The target is Morn repeat protein.

Target sequence: MLNDVLTKEYIIQNGLEFEECLEYGGPYGLGIVECADDGKEKLFTGLAYDVYENGNIECYFYVENGVKQGEYVEFYMDGNIKRISNMNRSAVEGYCVEFFQNGMKKHESECIAGREMTFKKYDEQGNIVEQKLELTEFDILYAEKFSSGLKK

Starting minibinder sequence: GIEVTVDPKKSIEESVKEMKKKVLASTESNDEILAKMKMFLKLLKKNAKNKKERKFVDFLLDKEYNLVLDGYTAKEIIDVLYAEAKKFN

The two are predicted to dock like this:
């Protein structure tokens, strides 16, 4: 997980800065697009990133055909890792972990379609201060409703 | 039809709530409402007060697009967007 996080140099060399190169396209029906000099919008596939004012990476994420898909990583302004998550169709899916600036776990969760199904919250000393370990009936209904993503 | 406006003094939640009222009352076609919802979200992003709000509006833009791909109507989508806006903060 931490060993797989991209470096600042790699991100800048291989990705596009969102604010400079990418946009949400069209009046409707388009996702993240790359705008060419000729004014045409093309659904983006590739690596994207945001930067802080000091030039350090704020986050990076992958995009497939205009939607966020795959690893999503956020950083603190000093470059320390803040959060690692996975995206499925621009919603958090699977394991998500957030860290304090000192590197200790702050929050971890399992998500379905952007909803935290279970989680643990920690203090800076590593003690659990709140947790949810089981799904409620609402959670189960939510997961069933959004598991297909097909027309209703 | 729908007038697309954002009061810079209002929260994202209040702005989406007002847009929801306009969308649900509208007699415009689904495509016309979708276009105005996208205009609304872009304007909401322009009026965002800080980067946290801008990223949240990007999340709403992502969500709207995925729901359009999945075949939801504008009136169904605005309900989802408002539910997300209520959770913001």
């Amino acid at each position: 997980m931490l060993n797989d996080v991209l470096t600042k140099e790699y991100i800048i060399q291989n990705g596009l800065e969102f604010e400079e190169c990418l946009e949400y396209g069209g009046p409707y029906g388009l996702g993240i697009v790359e705008c060419a000099d000729d004014g045409k919008e093309k659904l983006f596939t590739g690596l994207a990133y945001d930067v802080y004012e000091n030039g350090n990476i704020e986050c990076y994420f992958y995009v497939e055909n205009g939607v966020k898909q795959g690893e999503y990583v956020e950083f603190y302004m000093d470059g320390n890792i803040k959060r690692i998550s996975n995206m499925n169709r621009s919603a958090v899916e699977g394991y998500c972990v957030e860290f304090f600036q000192n590197g200790m776990k702050k929050h971890e969760s399992e998500c379905i379609a952007g909803r935290e199904m279970t989680f643990k919250k920690y203090d800076e000393q590593g003690n659990i201060v709140e947790q949810k370990l089981e799904l409620t009936e609402f959670d189960i209904l939510y997961a069933e409703k959004f598991s297909s993503g097909l027309k209703k | 039809g729908i007038e697309v406006t954002v009061d810079p003094k209002k929260s994202i939640e209040e702005s989406v709530k007002e847009m929801k009222k306009k969308v649900l009352a509208s007699t415009e076609s689904n495509d016309e409402i979708l276009a105005k919802m996208k205009m609304f979200l872009k304007l909401l992003k322009k009026n965002a007060k800080n980067k946290k709000e801008r990223k949240f509006v990007d999340f709403l833009l992502d969500k709207e697009y995925n729901l359009v791909l999945d075949g939801y109507t504008a009136k169904e989508i605005i309900d989802v967007l408002y539910a997300e806006a209520k959770k913001f903060n």

All structures and binding effects described here are computed predictions rather than measurements.

## Round 1: positions 61 and 70

With phenylalanine in place of Leu61 and asparagine in place of Asp70, both in helix 3, the binder is predicted to bind far better. Leucine packs against target Tyr24, whereas the larger ring also reaches target Leu30. Asn70 gives up a salt bridge to target Arg89 and only grazes the surface. Broader hydrophobic packing may outweigh that loss, though neither replacement is tested alone. Both enter the baseline.

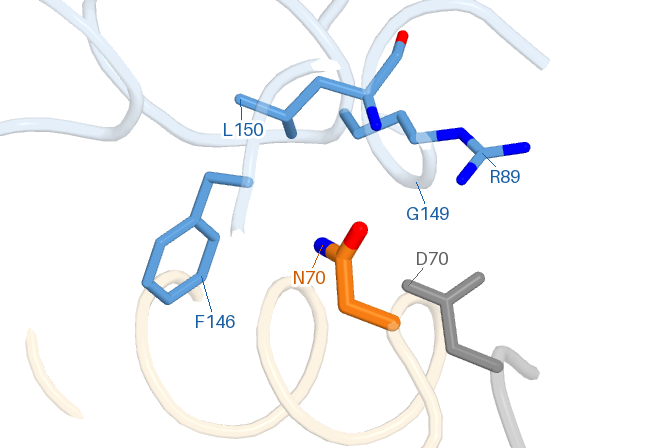
Asparagine (orange) in place of Asp70 (gray), with target Arg89, Phe146, Gly149 and Leu150 in blue. The close-ups each come from a single predicted structure, whose polar contacts are dashed; only those that persist from model to model count as bonds in the text.

## Round 2: positions 63 and 67

Helix 3 receives leucine in place of Lys63 and phenylalanine in place of Leu67, and predicted affinity falls sharply. Position 63 remains at the margin of the interface, while Phe67 keeps leucine's contact with target Phe146 and adds target Ala113. These contacts do not explain the drop. The baseline stands.

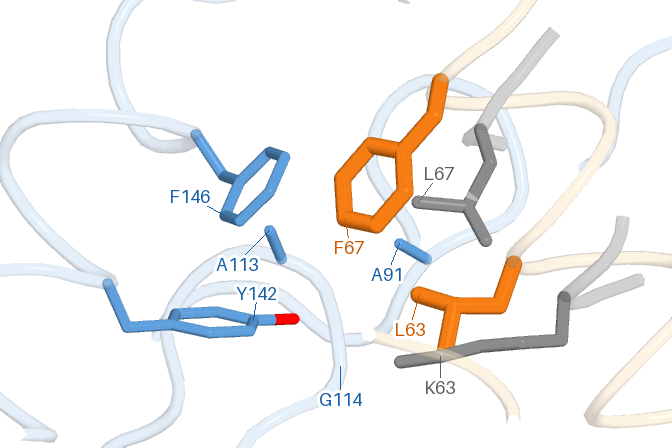
Phenylalanine in place of Leu67 and leucine in place of Lys63, near target Ala113, Tyr142 and Phe146.

## Round 3: position 51

Arginine in place of Lys51, in helix 3, leaves computed binding about level. The salt bridge to target Glu58 persists, and a hydrogen bond to the backbone of target Val51 gives way to packing against target Tyr52 and a salt bridge to target Glu53. Either positive side chain appears to suit this acidic patch. The baseline keeps lysine.

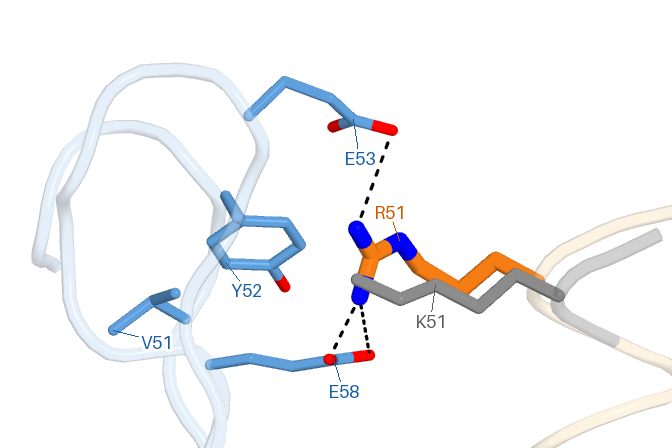
Arginine in place of Lys51, with target Val51, Tyr52, Glu53 and Glu58.

## Round 4: positions 55 and 70

A variant with tyrosine in place of Lys55 and threonine in place of Asn70, both in helix 3, is far inferior by the score. Binder Lys55 forms salt bridges with target Asp50 and Glu58, which neutral tyrosine cannot reproduce. That loss may contribute, but the variant cannot be placed reliably on the target, so its contacts are unknown. Neither replacement is kept.

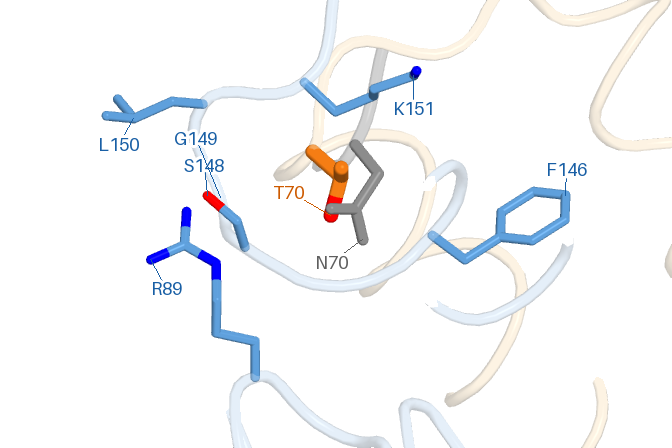
Threonine in place of Asn70, with target Arg89, Phe146 and Ser148 through Lys151.

## Round 5: positions 35 and 65

Asparagine in place of Ala35 in helix 2, together with leucine in place of Tyr65 in helix 3, is predicted to strengthen binding. Position 35 has no persistent target contact before or after. Leu65 retains packing against target Leu30 and Val67 but leaves target Gly31, and binder Asp62 and Asn66 gain backbone hydrogen bonds with target Ser90. The smaller side chain may let helix 3 settle more snugly, although the two effects cannot be separated. Both replacements join the baseline.

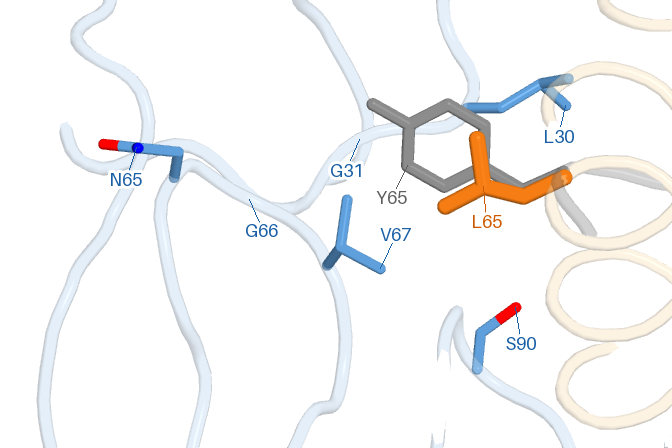
Leucine in place of Tyr65, among target residues including Leu30, Gly31, Val67 and Ser90.

## Round 6: position 51

With glutamate in place of Lys51, computed binding goes down. The salt bridge from helix 3 to target Glu58 becomes a close approach of two negative charges. Since arginine is tolerated here, the sign of the charge probably matters more than the shape of the side chain. Lys51 stays.

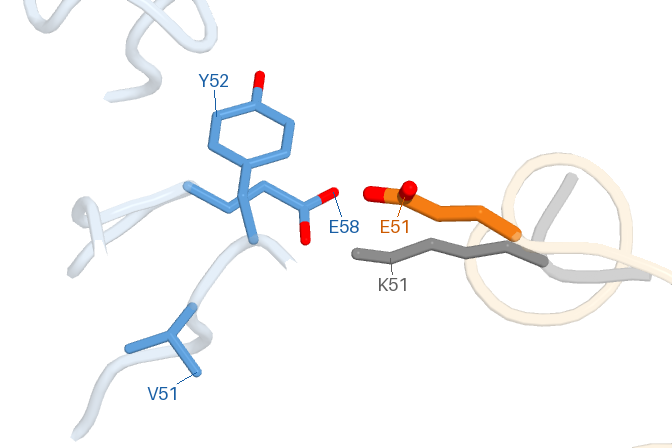
Glutamate in place of Lys51, beside target Val51, Tyr52 and Glu58.

## Round 7: positions 64 and 69

The binder carrying asparagine in place of Glu64 and glutamine in place of Leu69 is predicted to bind worse. Along helix 3, position 64 stops packing against target Leu30, and position 69 now merely brushes target Val67 and Arg89. A shorter chain at the former and a polar one at the latter plausibly cover this surface less well. The baseline is unchanged.

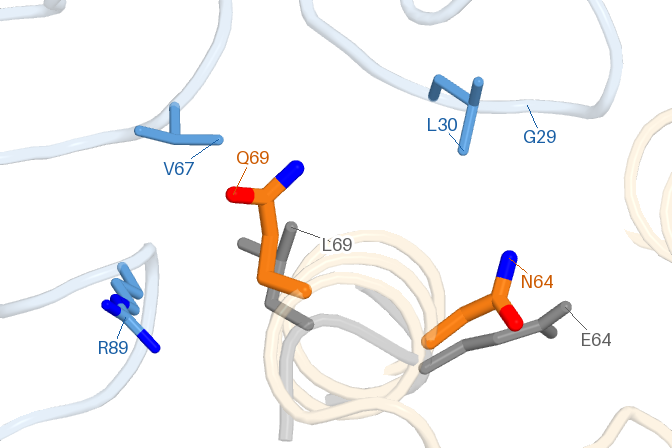
Glutamine in place of Leu69 and asparagine in place of Glu64, with target Gly29, Leu30, Val67 and Arg89.

## Round 8: positions 42 and 69

Tyrosine in place of both Lys42 (helix 2) and Leu69 (helix 3) is predicted to weaken binding greatly. Lys42 lies against target Tyr24 and hydrogen-bonds to its backbone, whereas Tyr42 makes no lasting target contact. Tyr69 hydrogen-bonds to target Arg89 and reaches target Lys151, but no longer packs against target Val67. The new contacts apparently fail to offset those lost, and both replacements are dropped.

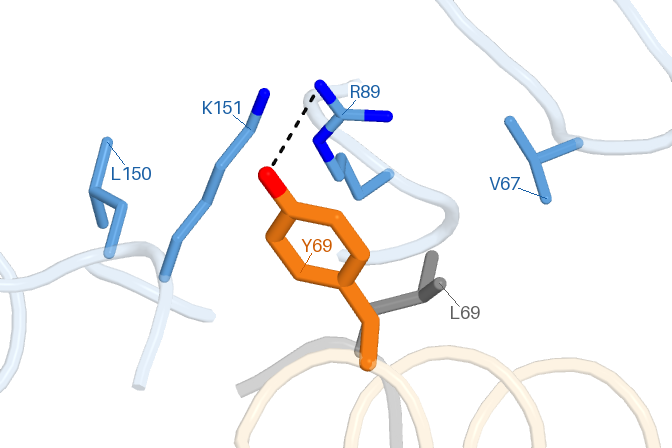
Tyrosine in place of Leu69, with target Val67, Arg89, Leu150 and Lys151.

## Round 9: positions 63 and 73

This round puts glycine in place of Lys63 in helix 3 and serine in place of Thr73 in the following loop. Predicted affinity falls steeply. Lys63 only skims target Ala113 and Tyr142, and neither Gly63 nor either residue at 73 touches the target consistently, so the contacts explain little. Glycine might destabilize the helix, but that would not account for round 2, which has leucine here. The baseline holds.

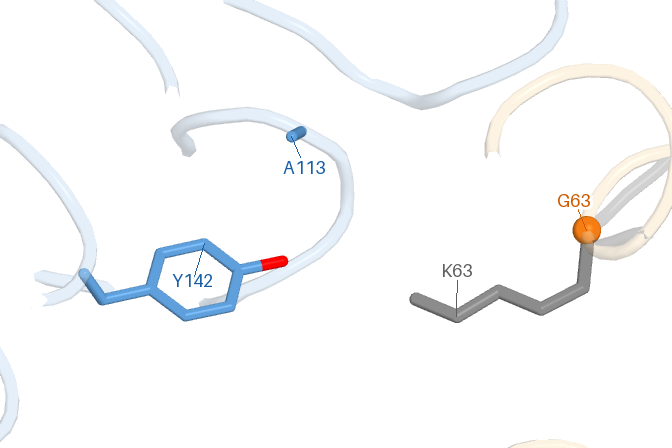
Glycine in place of Lys63, near target Ala113 and Tyr142.

## Round 10: positions 64 and 66

Methionine in place of Glu64 and histidine in place of Asn66, both in helix 3, make the design inferior by the score. Met64 still rests against target Leu30. His66 preserves asparagine's contacts with target Arg89, Ser90 and Ala91 and extends to target Ala113 and Phe146. The contacts reveal no cause for the decline, and neither replacement is retained.

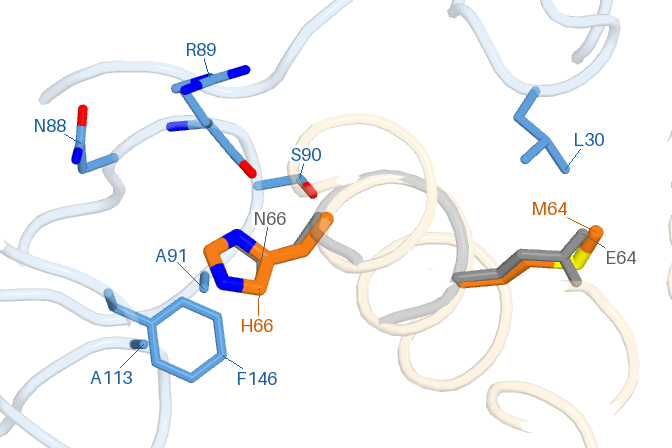
Histidine in place of Asn66 and methionine in place of Glu64, with target Leu30, Arg89, Ser90, Ala91, Ala113 and Phe146.

## Round 11: positions 58 and 70

When helix 3 has glycine in place of Asp58 and histidine in place of Asn70, computed binding goes down markedly. Glycine loses aspartate's hydrogen bond to target Tyr24. In the current baseline, Asn70 hydrogen-bonds to target Arg89, whereas His70 offers only packing, against target Arg89, Phe146 and Leu150. The backbone bonds with target Ser90 also disappear. Lost hydrogen bonding is a likely cause, perhaps compounded by a more flexible helix. The variant is set aside.

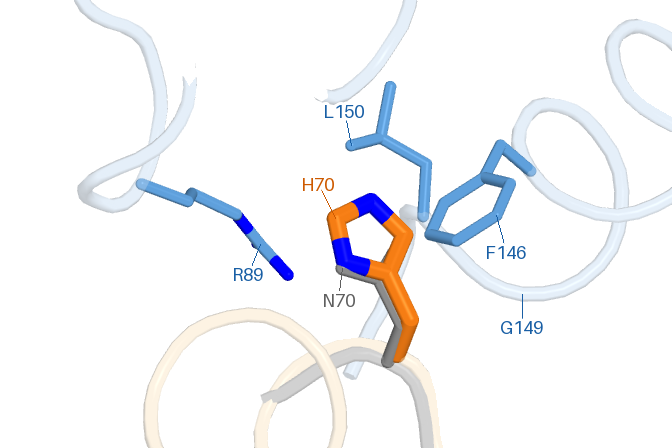
Histidine in place of Asn70, with target Arg89, Phe146, Gly149 and Leu150.

## Round 12: positions 61 and 70

Serine in place of Phe61 and isoleucine in place of Asn70 give a design predicted to bind far worse. The small serine still meets target Tyr24 but not target Leu30. Ile70 packs against target Arg89, Phe146 and Ser148, yet its side chain cannot supply asparagine's hydrogen bond. Either loss along helix 3 could contribute. The baseline keeps Phe61 and Asn70.

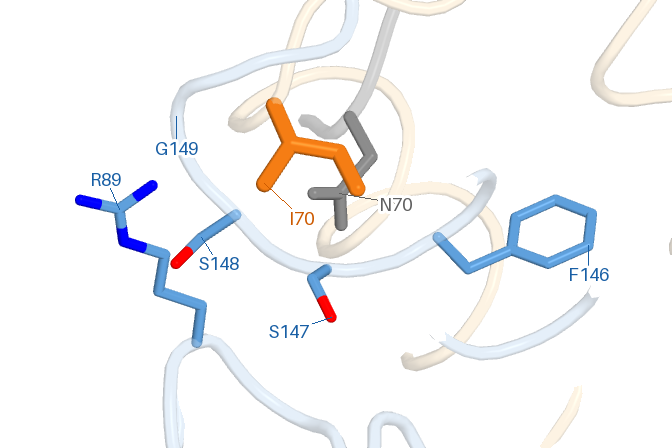
Isoleucine in place of Asn70, with target Arg89 and Phe146 through Gly149.

## Round 13: positions 67 and 69

With arginine in place of Leu67 and valine in place of Leu69, late in helix 3, predicted affinity falls. Arg67 maintains packing against target Phe146 and adds a hydrogen bond to target Tyr142. The shorter Val69 keeps target Arg89 but loses target Val67, and binder Phe61 loses target Leu30. Reduced hydrophobic packing may be responsible, as the variants in rounds 7 and 8 show the same losses. Both leucines remain.

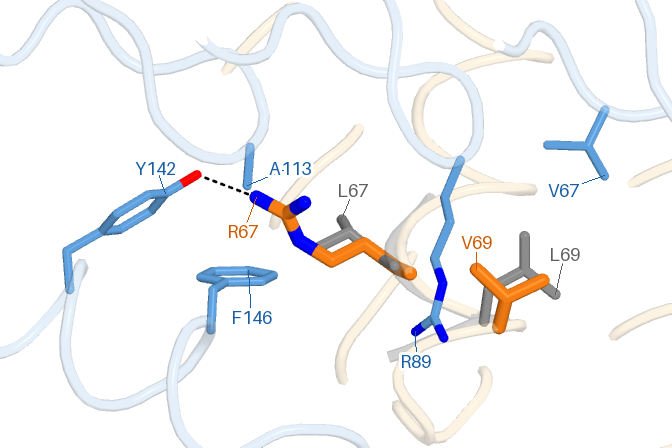
Valine in place of Leu69 and arginine in place of Leu67, with target Val67, Arg89, Tyr142 and Phe146.

## Round 14: positions 61 and 62

Isoleucine in place of Phe61 and tryptophan in place of Asp62, neighbors in helix 3, are predicted to weaken binding substantially. Ile61 keeps contact with target Tyr24 and Leu30. Trp62 packs against the target's Phe18, Tyr24 and Phe61 and hydrogen-bonds to that tyrosine, but forfeits the salt bridge to target Lys68 and the backbone bond with target Ser90. Those polar contacts may be worth more than aromatic bulk, though isoleucine could share the cost. Neither is adopted.

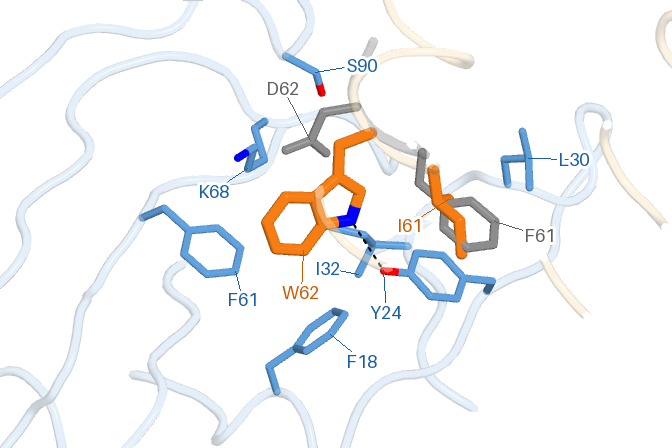
Tryptophan in place of Asp62 and isoleucine in place of binder Phe61, with the target's Phe18, Tyr24, Leu30, Phe61, Lys68 and Ser90.

## Round 15: positions 61 and 72

A design with asparagine in place of Phe61 in helix 3 and glutamate in place of Tyr72 in the following loop is inferior by the score. Asn61 still touches target Tyr24 and Leu30 and adds a hydrogen bond to the latter's backbone. Glu72 trades packing against target Phe146 for a salt bridge to target Lys145. The polar gains seem not to repay the removal of two aromatic rings, and the baseline stands.

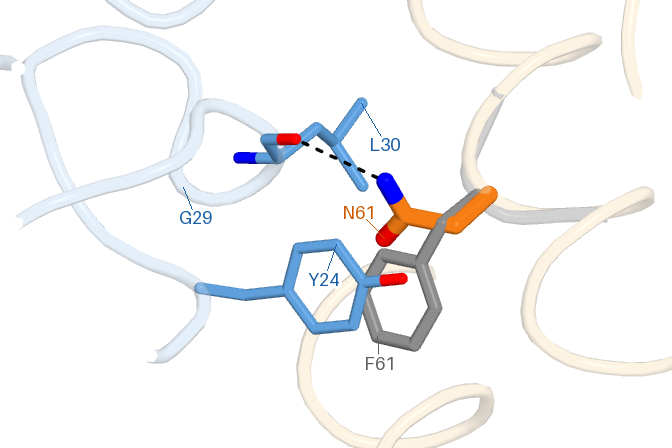
Asparagine in place of Phe61, with target Tyr24, Gly29 and Leu30.

## Round 16: position 38

With glycine in place of Lys38 in helix 2, predicted affinity rises sharply. Lysine packs against target Gly29, whereas glycine makes only glancing contact with target Tyr28 and Leu30. The gains lie nearby: binder Asp31 and Asn35 now pack against target Tyr28, and Asp31 also hydrogen-bonds to it. Removing the long side chain probably lets this target loop approach helix 2. The replacement enters the baseline.

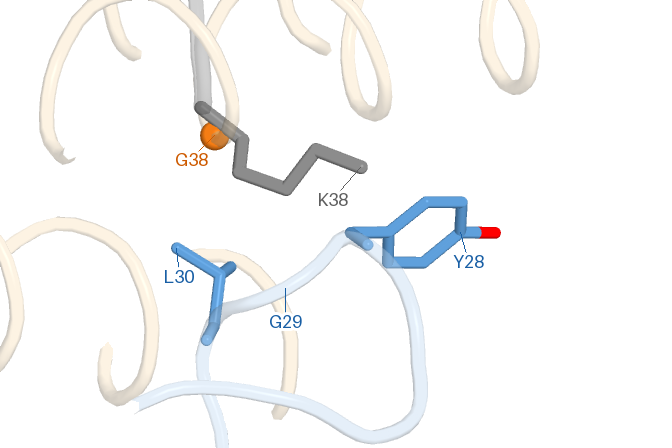
Glycine in place of Lys38, beside target Tyr28, Gly29 and Leu30.

## The final design and what the predictions favor

The round 16 design is the best overall and is predicted to bind far better than the start. It differs by Asn35, Gly38, Phe61, Leu65 and Asn70.

Final sequence: GIEVTVDPKKSIEESVKEMKKKVLASTESNDEILNKMGMFLKLLKKNAKNKKERKFVDFLFDKELNLVLNGYTAKEIIDVLYAEAKKFN

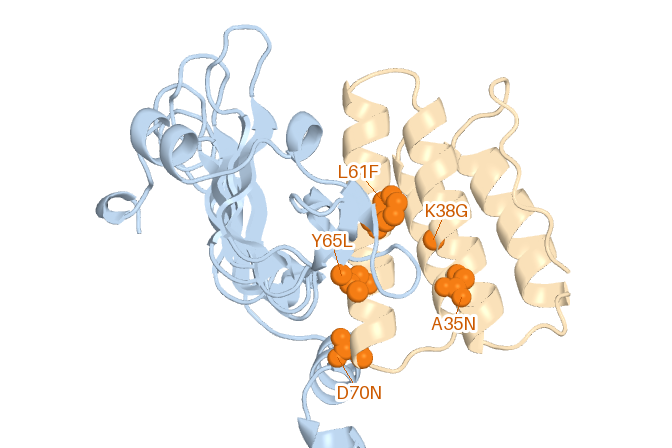
The final complex, with the target pale blue, the binder pale orange and side chains that differ from the start as orange spheres.

The predictions favor a binder whose helix 3 supplies most of the hydrophobic packing: phenylalanine at 61 across target Tyr24 and Leu30, leucines at 65 and 69 against target Val67, and leucine at 67, joined by the loop's Tyr72, against target Phe146. Glutamate at 64 also lies against target Leu30.

Around this packing they favor compact polar side chains: aspartate at 58 for target Tyr24, aspartate at 62 for target Lys68 and Ser90, and asparagines at 66 and 70 near target Arg89 and Phe146. Positive charges at 51 and 55 match target Glu58 and Asp50. On helix 2, they favor lysine at 42 for the backbone of target Tyr24, and glycine at 38, which seems to leave room for binder Asp31, Leu34 and Asn35 to meet target Tyr28.

The predictions argue against a negative charge at 51. Less certainly, because the evidence comes from paired replacements, they disfavor glycine at 58 or 63, polar residues at 61, bulky rings at 42, 55 or 62, and the tested departures from Leu69 and Asn70, even where these add contacts.